# Designing a nanobody against a DUF7352 domain-containing protein

The target is a DUF7352 domain-containing protein from Lachnospiraceae.

Target sequence: MLIYKEQLPEDTMDVRLLELPFSTVEAARKAVLKIDMQYGTPCMWYQADAEEQCLISGKKNSFLVMAIGTGHDWGHVLSRDGYIGTALLYDGALVLHYFLLEKPNTEKTETEKQETKQ

Starting nanobody, numbered sequentially along the chain: QVQLVESGGGLVQAGGSLRLSCAASGSISDDYSLGWYRQAPGKQREVVATSVFRPRIGYADSVKGRFTISRDNDKNTVDLQMNNLKPEDTADYYCRAKEISPDPNPKKYWGQGTQVTVSS

Predicted structure:
């Protein structure tokens, strides 16, 4: 069992890809130990077994991490189940809530009308 | 390499509407977070609206219900419809494209800005 660290987005309504050694987003969420600040940088610590098939094969999968500031809304697509933690930036002047989500398949989308509001 | 050009700014009376448009010279796929930001004189730049992997759309609380972001990956555009404008919406408005990648320092592209002035 090893503990790893990933840097998180520092702005509200911001996203980043994380390449993590988990086959599902549910497994990745359960592996999160803490969201906290390290030397002014928001970080996610997570636990992965070094002998897991994903780590042994070197396979990582992509997930989204999204940062949402208090009072900002990403509509109904953000589930409480995706919440992984909160960081207090600038001594609490900026509070960011983090959600770990599946990366949608973007390779081919059928011809589709412009996005519809949730 | 992505270049962004905003248009549609101008002077409008309070309660009026404007539509801002951002045209990209490179392909803007769902691998980009697209957003509109604004900066009022003497203030820091702030997020107004973002679009990430449709239909994931976020709005600042101050514009929710009044502004609508839309993106068209086929036309390489992202637009901001602004309704019921208020004097506090007066600012320079900027389009931003940011690569959604595992790089902790992803490439970001900004447009030149378009000025919106809302008179009372």
């Amino acid at each position: 069992m090893l503990i790893y660290k990933e840097q998180l987005p520092e702005d509200t309504m911001d996203v980043r890809l994380l390449e993590l050694p988990f086959s599902t987003v549910e497994a990745a969420r359960k592996a999160v130990l803490k969201i906290d600040m390290q030397y002014g940088t928001p970080c996610m610590w997570y636990q992965a077994d070094a002998e897991e098939q994903c780590l042994i094969s070197g396979k990582k999968n992509s997930f989204l991490v999204m940062a949402i500031g208090t009072g900002h809304d990403w509509g109904h697509v953000l589930s409480r189940d995706g919440y992984i933690g909160t960081a207090l930036l600038y001594d609490g002047a900026l509070v960011l809530h983090y959600f770990l989500l599946e990366k949608p398949n973007t390779e081919k989308t059928e011809t589709e009308k412009q996005e519809t509001k949730q | 390499q992505v270049q962004l050009v905003e248009s549609g700014g101008g002077l409008v009376q309070a309660g009026g509407s404007l539509r801002l448009s951002c045209a990209a010279s490179g392909s803007i796929s769902d691998d980009y977070s697209l957003g509109w930001y604004r900066q009022a004189p003497g203030k820091q730049r702030e997020v107004v609206a973002t679009s990430v992997f449709r239909p994931r759309i976020g709005y600042a609380d101050s514009v929710k219900g009044r502004f609508t972001i839309s993106r068209d990956n086929d036309k390489n555009t992202v637009d901001l419809q602004m309704n019921n404008l208020k004097p506090e919406d007066t600012a320079d408005y900027y389009c931003r494209a940011k690569e959604i990648s595992p790089d902790p320092n992803p490439k970001k592209y900004w447009g030149q800005g378009t000025q919106v002035t809302v008179s009372s």

Plausible as they may seem, the structures and binding effects here are all computed, not measured.

Round 1. The binder's S51, in CDR2, has no steady contact with the target. Does S51K enhance binding? Prediction: No, binding is essentially unaltered. The pose shifts, but the lysine only grazes T116 near the end of the target chain, probably too light a touch to matter. The starting design remains the current lead.

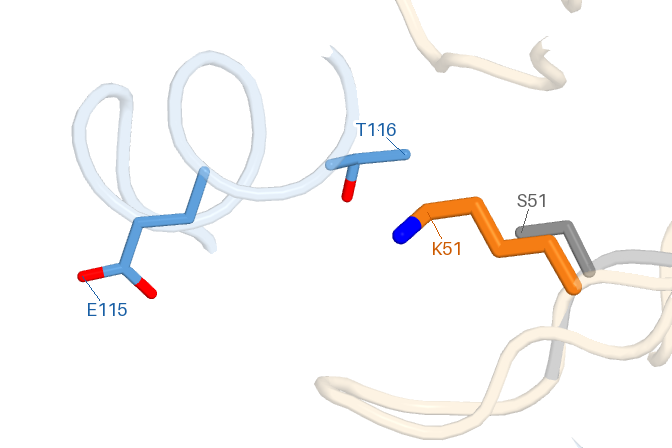
S51K near target E115 and T116, with the old side chain in gray, the new one in orange and target residues in blue. Only one of the repeated predictions is pictured each time, with dashes for its possible hydrogen bonds; some don't hold up in repeat predictions, and the text doesn't count them.

Round 2. The binder's F53, also in CDR2, rests against target L64, P104 and T106. True or false: F53M makes the nanobody a weaker binder. Prediction: False; its binding barely shifts. Methionine keeps target P104 and adds K103, while the binder's R56 trades target W74 for L64 and a hydrogen bond to the E102 backbone. The binder's T50 loses target M13. Gains and losses seem to cancel, and F53 stays.

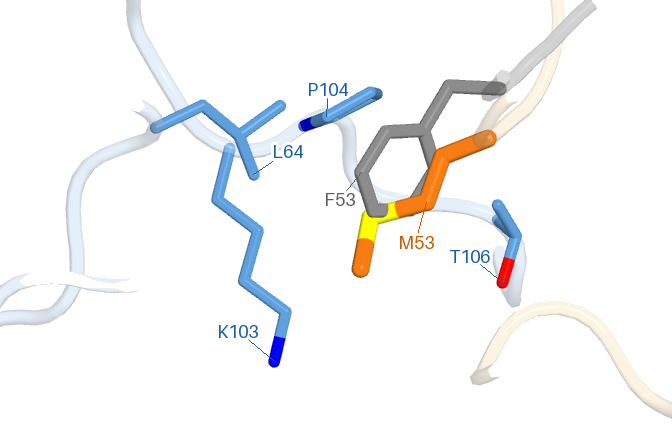
F53M with target L64, K103, P104 and T106.

Round 3. F53Y adds a hydroxyl to that same ring, and R56M replaces a CDR2 arginine lying against target W74 and L101. What does the pair do to affinity? Prediction: Raises it. Y53 sits on target L64 and P104, M56 meets L64, W74 and V77, and the binder's T50 gains W74. A flexible, uncharged methionine plausibly suits this hydrophobic patch, though this round cannot divide the credit. Both substitutions enter the current lead.

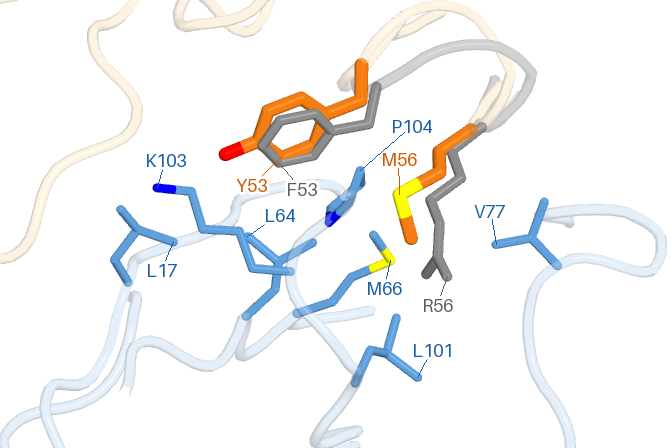
F53Y and R56M among target residues including L64, M66, V77 and P104.

Round 4. The binder's Y59, in CDR2, makes a backbone-to-backbone hydrogen bond with target D73. Is binding gained or reduced with Y59G? Prediction: Gained. The bond survives, as it needs no side chain. In the binder's framework, V47 now meets target H72, and D61 both nestles against target G71 and bonds to its backbone, although M56 loses target W74. Removing the ring may let the binder settle closer to this target loop. G59 is carried forward.

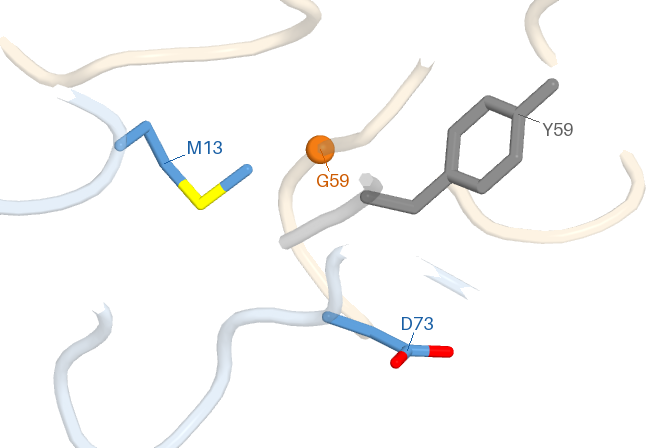
Y59G with target M13 and D73.

Round 5. The binder's V52, in CDR2, lies against target V15 and W74. Compared with the current lead, does the V52D version have improved binding? Prediction: No, binding declines sharply. Aspartate only brushes target V15 and M66, the pose shifts, and the binder's T50 loses target W74. The likely problem is the cost of taking a charge out of water and placing it among hydrophobic side chains. V52 stays.

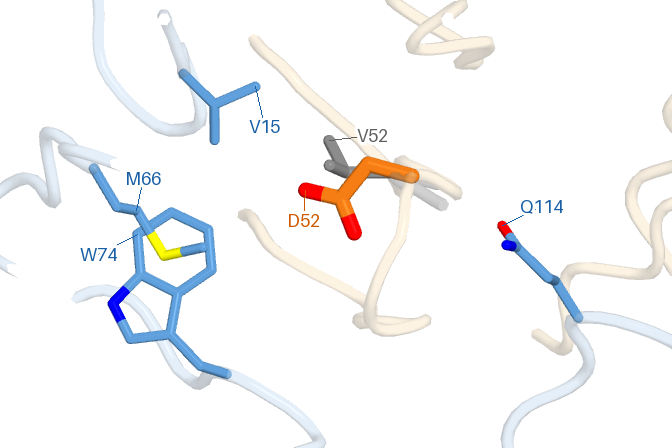
V52D with target V15, M66, W74 and Q114.

Round 6. The binder's N105, in CDR3, has no lasting target contact. Briefly: N105H and binding? Prediction: No real effect. Histidine skims target Q7, and the binder's D30 picks up target T106. Position 105 appears too peripheral for this change to count, and the current lead stands.

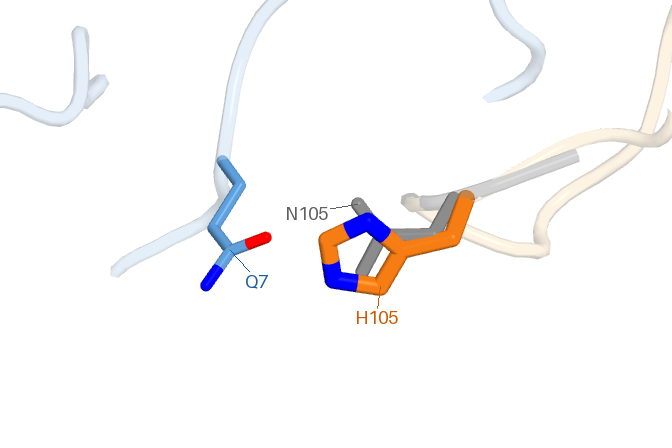
N105H beside target Q7.

Round 7. The binder's R54, in CDR2, sits close to a like charge, target K108. Does R54L enhance binding? Prediction: No, binding is about the same. Leucine removes the charge and lightly touches target T109, E112 and Q114, while the binder's D30 and D72 meet target T106 and K113. The apparent repulsion probably costs little, perhaps because water screens it. R54 is retained.

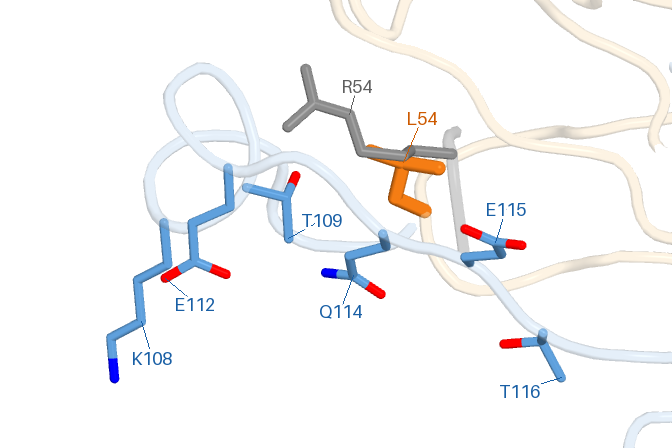
R54L near target residues including K108, T109, E112 and Q114.

Round 8. In the current lead, Y53 contacts target L64, K103, P104 and T106, and M56 contacts target L64, M66, V77 and P104. True or false: Y53F with M56R, restoring both starting residues, makes the nanobody a weaker binder. Prediction: True, it becomes weaker. F53 holds target L64 and P104, but R56 merely grazes P104. The pose shifts, and the binder's V47 and D61 lose target H72 and G71. Arginine may be a poor match for the hydrophobic patch, but either substitution could contribute. Neither is kept.

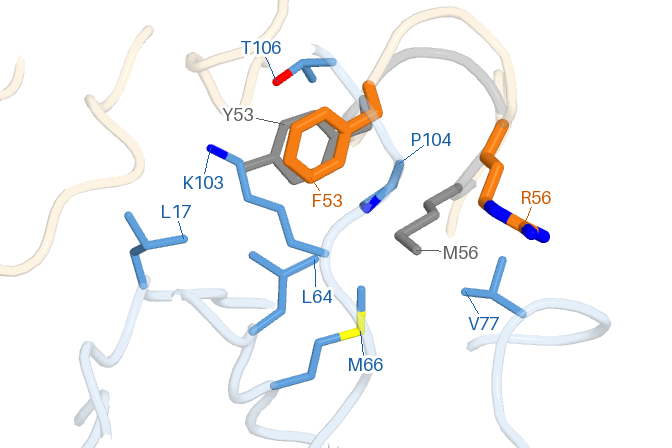
Y53F and M56R among target residues including L64, M66, V77 and P104.

Round 9. R54K keeps a positive charge where the binder's arginine neighbors target K108. What does it do to affinity? Prediction: Leaves it about where it was. Lysine finds no steady partner. With a charged and a hydrophobic replacement faring alike, this side chain seems to contribute little. The current lead is unchanged.

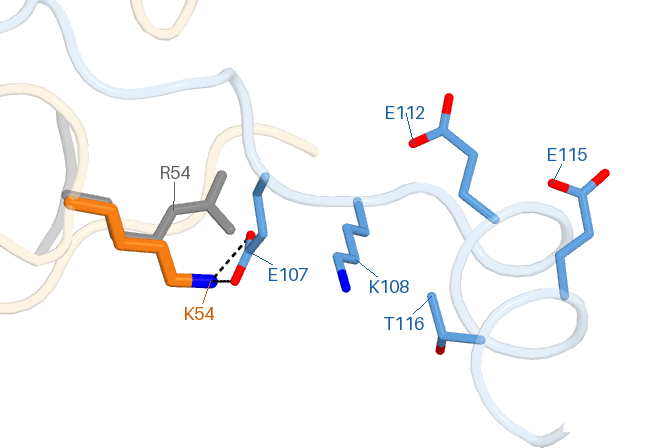
R54K near target residues including E107, K108 and E112.

Round 10. The binder's G58, in CDR2, lightly touches target M13, D73 and W74. Is binding gained or reduced with G58R? Prediction: Reduced. Arginine only brushes target H76. The binder's T50 gains a hydrogen bond to the target M13 backbone but loses W74, while V47 and M56 lose target H72 and M66. A long side chain probably has no room here without disturbing its neighbors' packing. G58 stays.

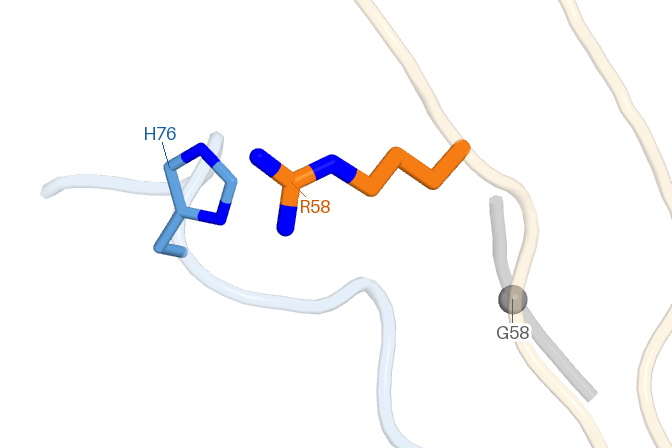
G58R near target H76, with the old binder laid onto the new pose.

Round 11. V52L enlarges the binder side chain resting on target V15 and W74, and S101G trims a CDR3 residue whose backbone bonds to that of target L17. Does this version bind better than the current lead? Prediction: No, binding declines. Both positions keep those contacts, but the binder's P102 slips off target L17. Leucine may fit less well, or glycine may loosen CDR3; the two effects cannot be separated. Both substitutions are dropped.

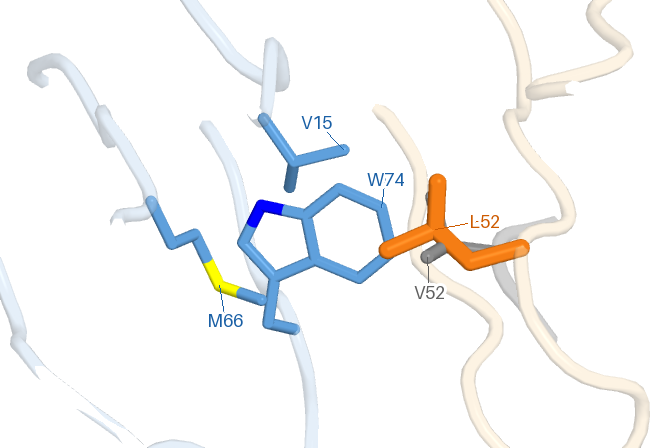
V52L with target V15, M66 and W74.

Round 12. R54S puts a small polar residue in place of the binder arginine near target K108. Briefly: R54S and binding? Prediction: No appreciable effect. Serine makes no steady contact. Leucine, lysine and serine all behave much like arginine, which suggests a tolerant position. R54 remains.

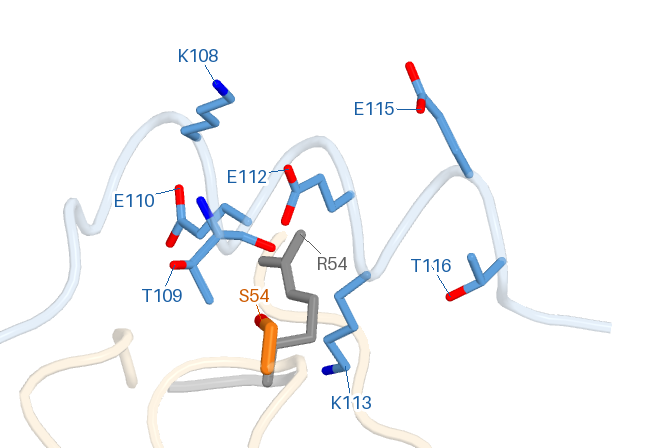
R54S near target residues including K108, E110 and E112.

Round 13. The binder's S101 pairs its backbone with that of target L17, in a strand. Does S101E enhance binding? Prediction: No, it reduces binding. The hydrogen bond disappears, and glutamate only grazes target R16 and L17, forming no salt bridge with the arginine. Since glycine preserved the bond, the larger, charged side chain may be pulling the backbone out of position. S101 stays.

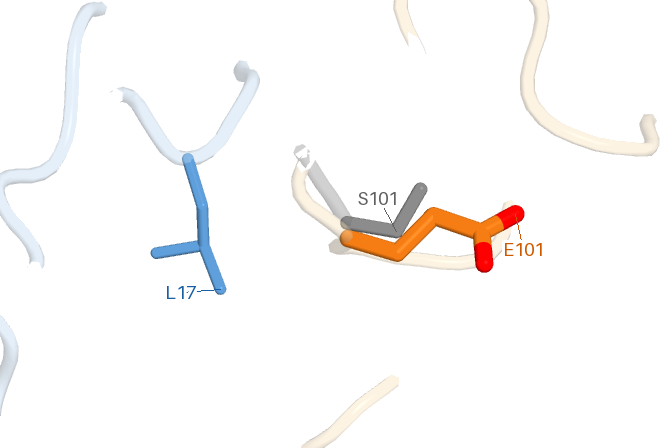
S101E beside target L17.

Round 14. The binder's P102, in CDR3, lies against target L17 and E19 and makes a backbone hydrogen bond to R16. True or false: P102Y makes the nanobody a weaker binder. Prediction: False; its binding hardly moves. Tyrosine keeps all of these, reaches target L18 and S62, and hydrogen-bonds to S62. The extra contacts bring no clear benefit, possibly because proline's rigidity is lost. P102 is retained.

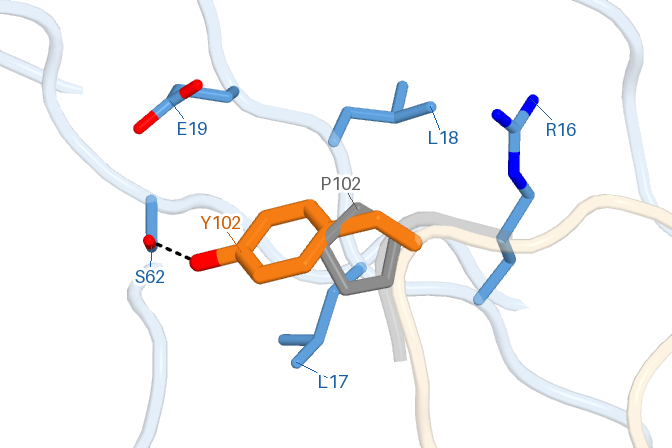
P102Y with target R16, L17, L18, E19 and S62.

Round 15. The binder's I57, in CDR2, only skims target W74, G75 and V77. What does I57E do to affinity? Prediction: Leaves it more or less alone. Glutamate still brushes target W74 and G75. Unlike position 52, this one probably leaves a charge enough access to water. The current lead keeps I57.

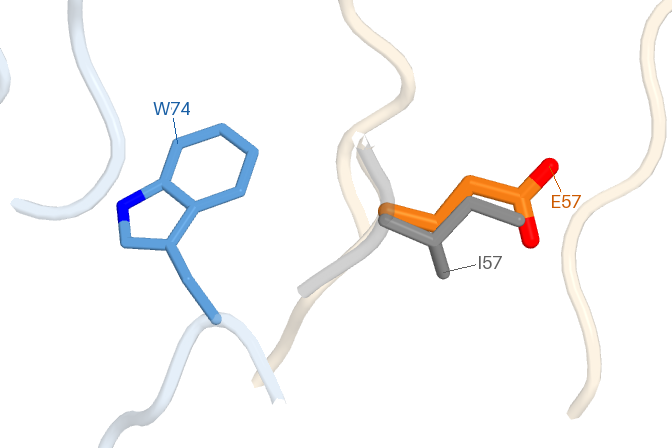
I57E beside target W74.

Round 16. The binder's Y53 rests on target L64, K103, P104 and T106, and Y53F alone removes just its hydroxyl. Is binding gained or reduced? Prediction: Reduced. Phenylalanine touches the same residues, so the contacts do not explain the drop. The result does show that tyrosine is favored in its own right in this design, so round 8 cannot be blamed on position 56 alone. Y53 stays.

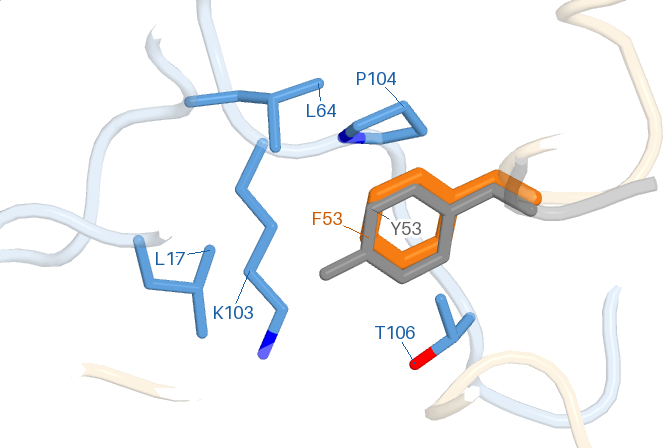
Y53F with target L17, L64, K103, P104 and T106.

Round 17. The binder's K98, in CDR3, lies against target D14 and forms a salt bridge with it. Compared with the current lead, does the K98Y version have improved binding? Prediction: Yes, binding improves. Tyrosine hydrogen-bonds to the target V15 backbone, the binder's I100 gains target R16, and the binder's K108 now forms a salt bridge with D14. The substitution seems to tighten the fit along this strand while another lysine takes over the charge pairing. Y98 is carried forward.

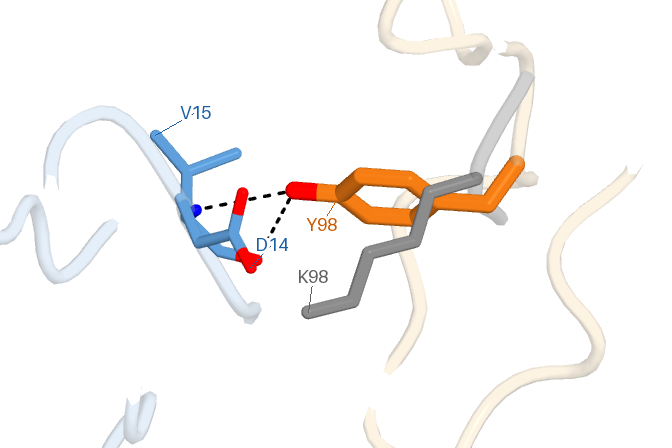
K98Y with target D14 and V15.

The best design overall carries F53Y, R56M, Y59G and K98Y. It is predicted to bind far better than the starting nanobody, with a confidently modelled interface.

Final sequence: QVQLVESGGGLVQAGGSLRLSCAASGSISDDYSLGWYRQAPGKQREVVATSVYRPMIGGADSVKGRFTISRDNDKNTVDLQMNNLKPEDTADYYCRAYEISPDPNPKKYWGQGTQVTVSS

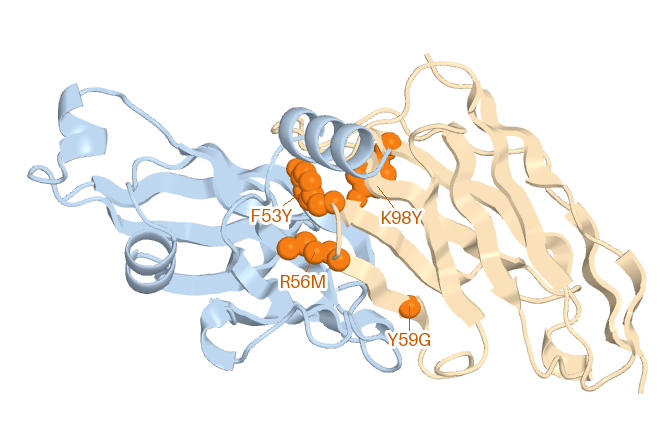
The final complex, with the target in pale blue, the binder in pale orange and side chains that differ from the start as orange spheres.

So what does this target want? On its hydrophobic surface, the predictions favor uncharged CDR2 side chains: valine at 52 against target V15 and W74, and tyrosine at 53 against target L64 and P104. Methionine at 56 covers target L64, M66, V77 and P104, although it was never tested on its own. Beside the target loop from G71 to W74, they favor glycine at binder positions 58 and 59, with G59 and D61 making backbone hydrogen bonds and the binder's K64 pairing with target D73.

Along the target strand from D14 to L17, they favor a CDR3 with tyrosine at 98 and serine at 101 for hydrogen bonds to the backbone, flanked by packing from I100 and P102. The binder's R96 and K108 supply positive charge for target D14.

The predictions argue against aspartate at binder position 52, arginine at 58, glutamate at 101, phenylalanine in place of Y53, and V52L combined with S101G. The substitutions tried at 51, 54, 57, 102 and 105 make little predicted difference, though R54 does form a salt bridge with target E110 in the final model.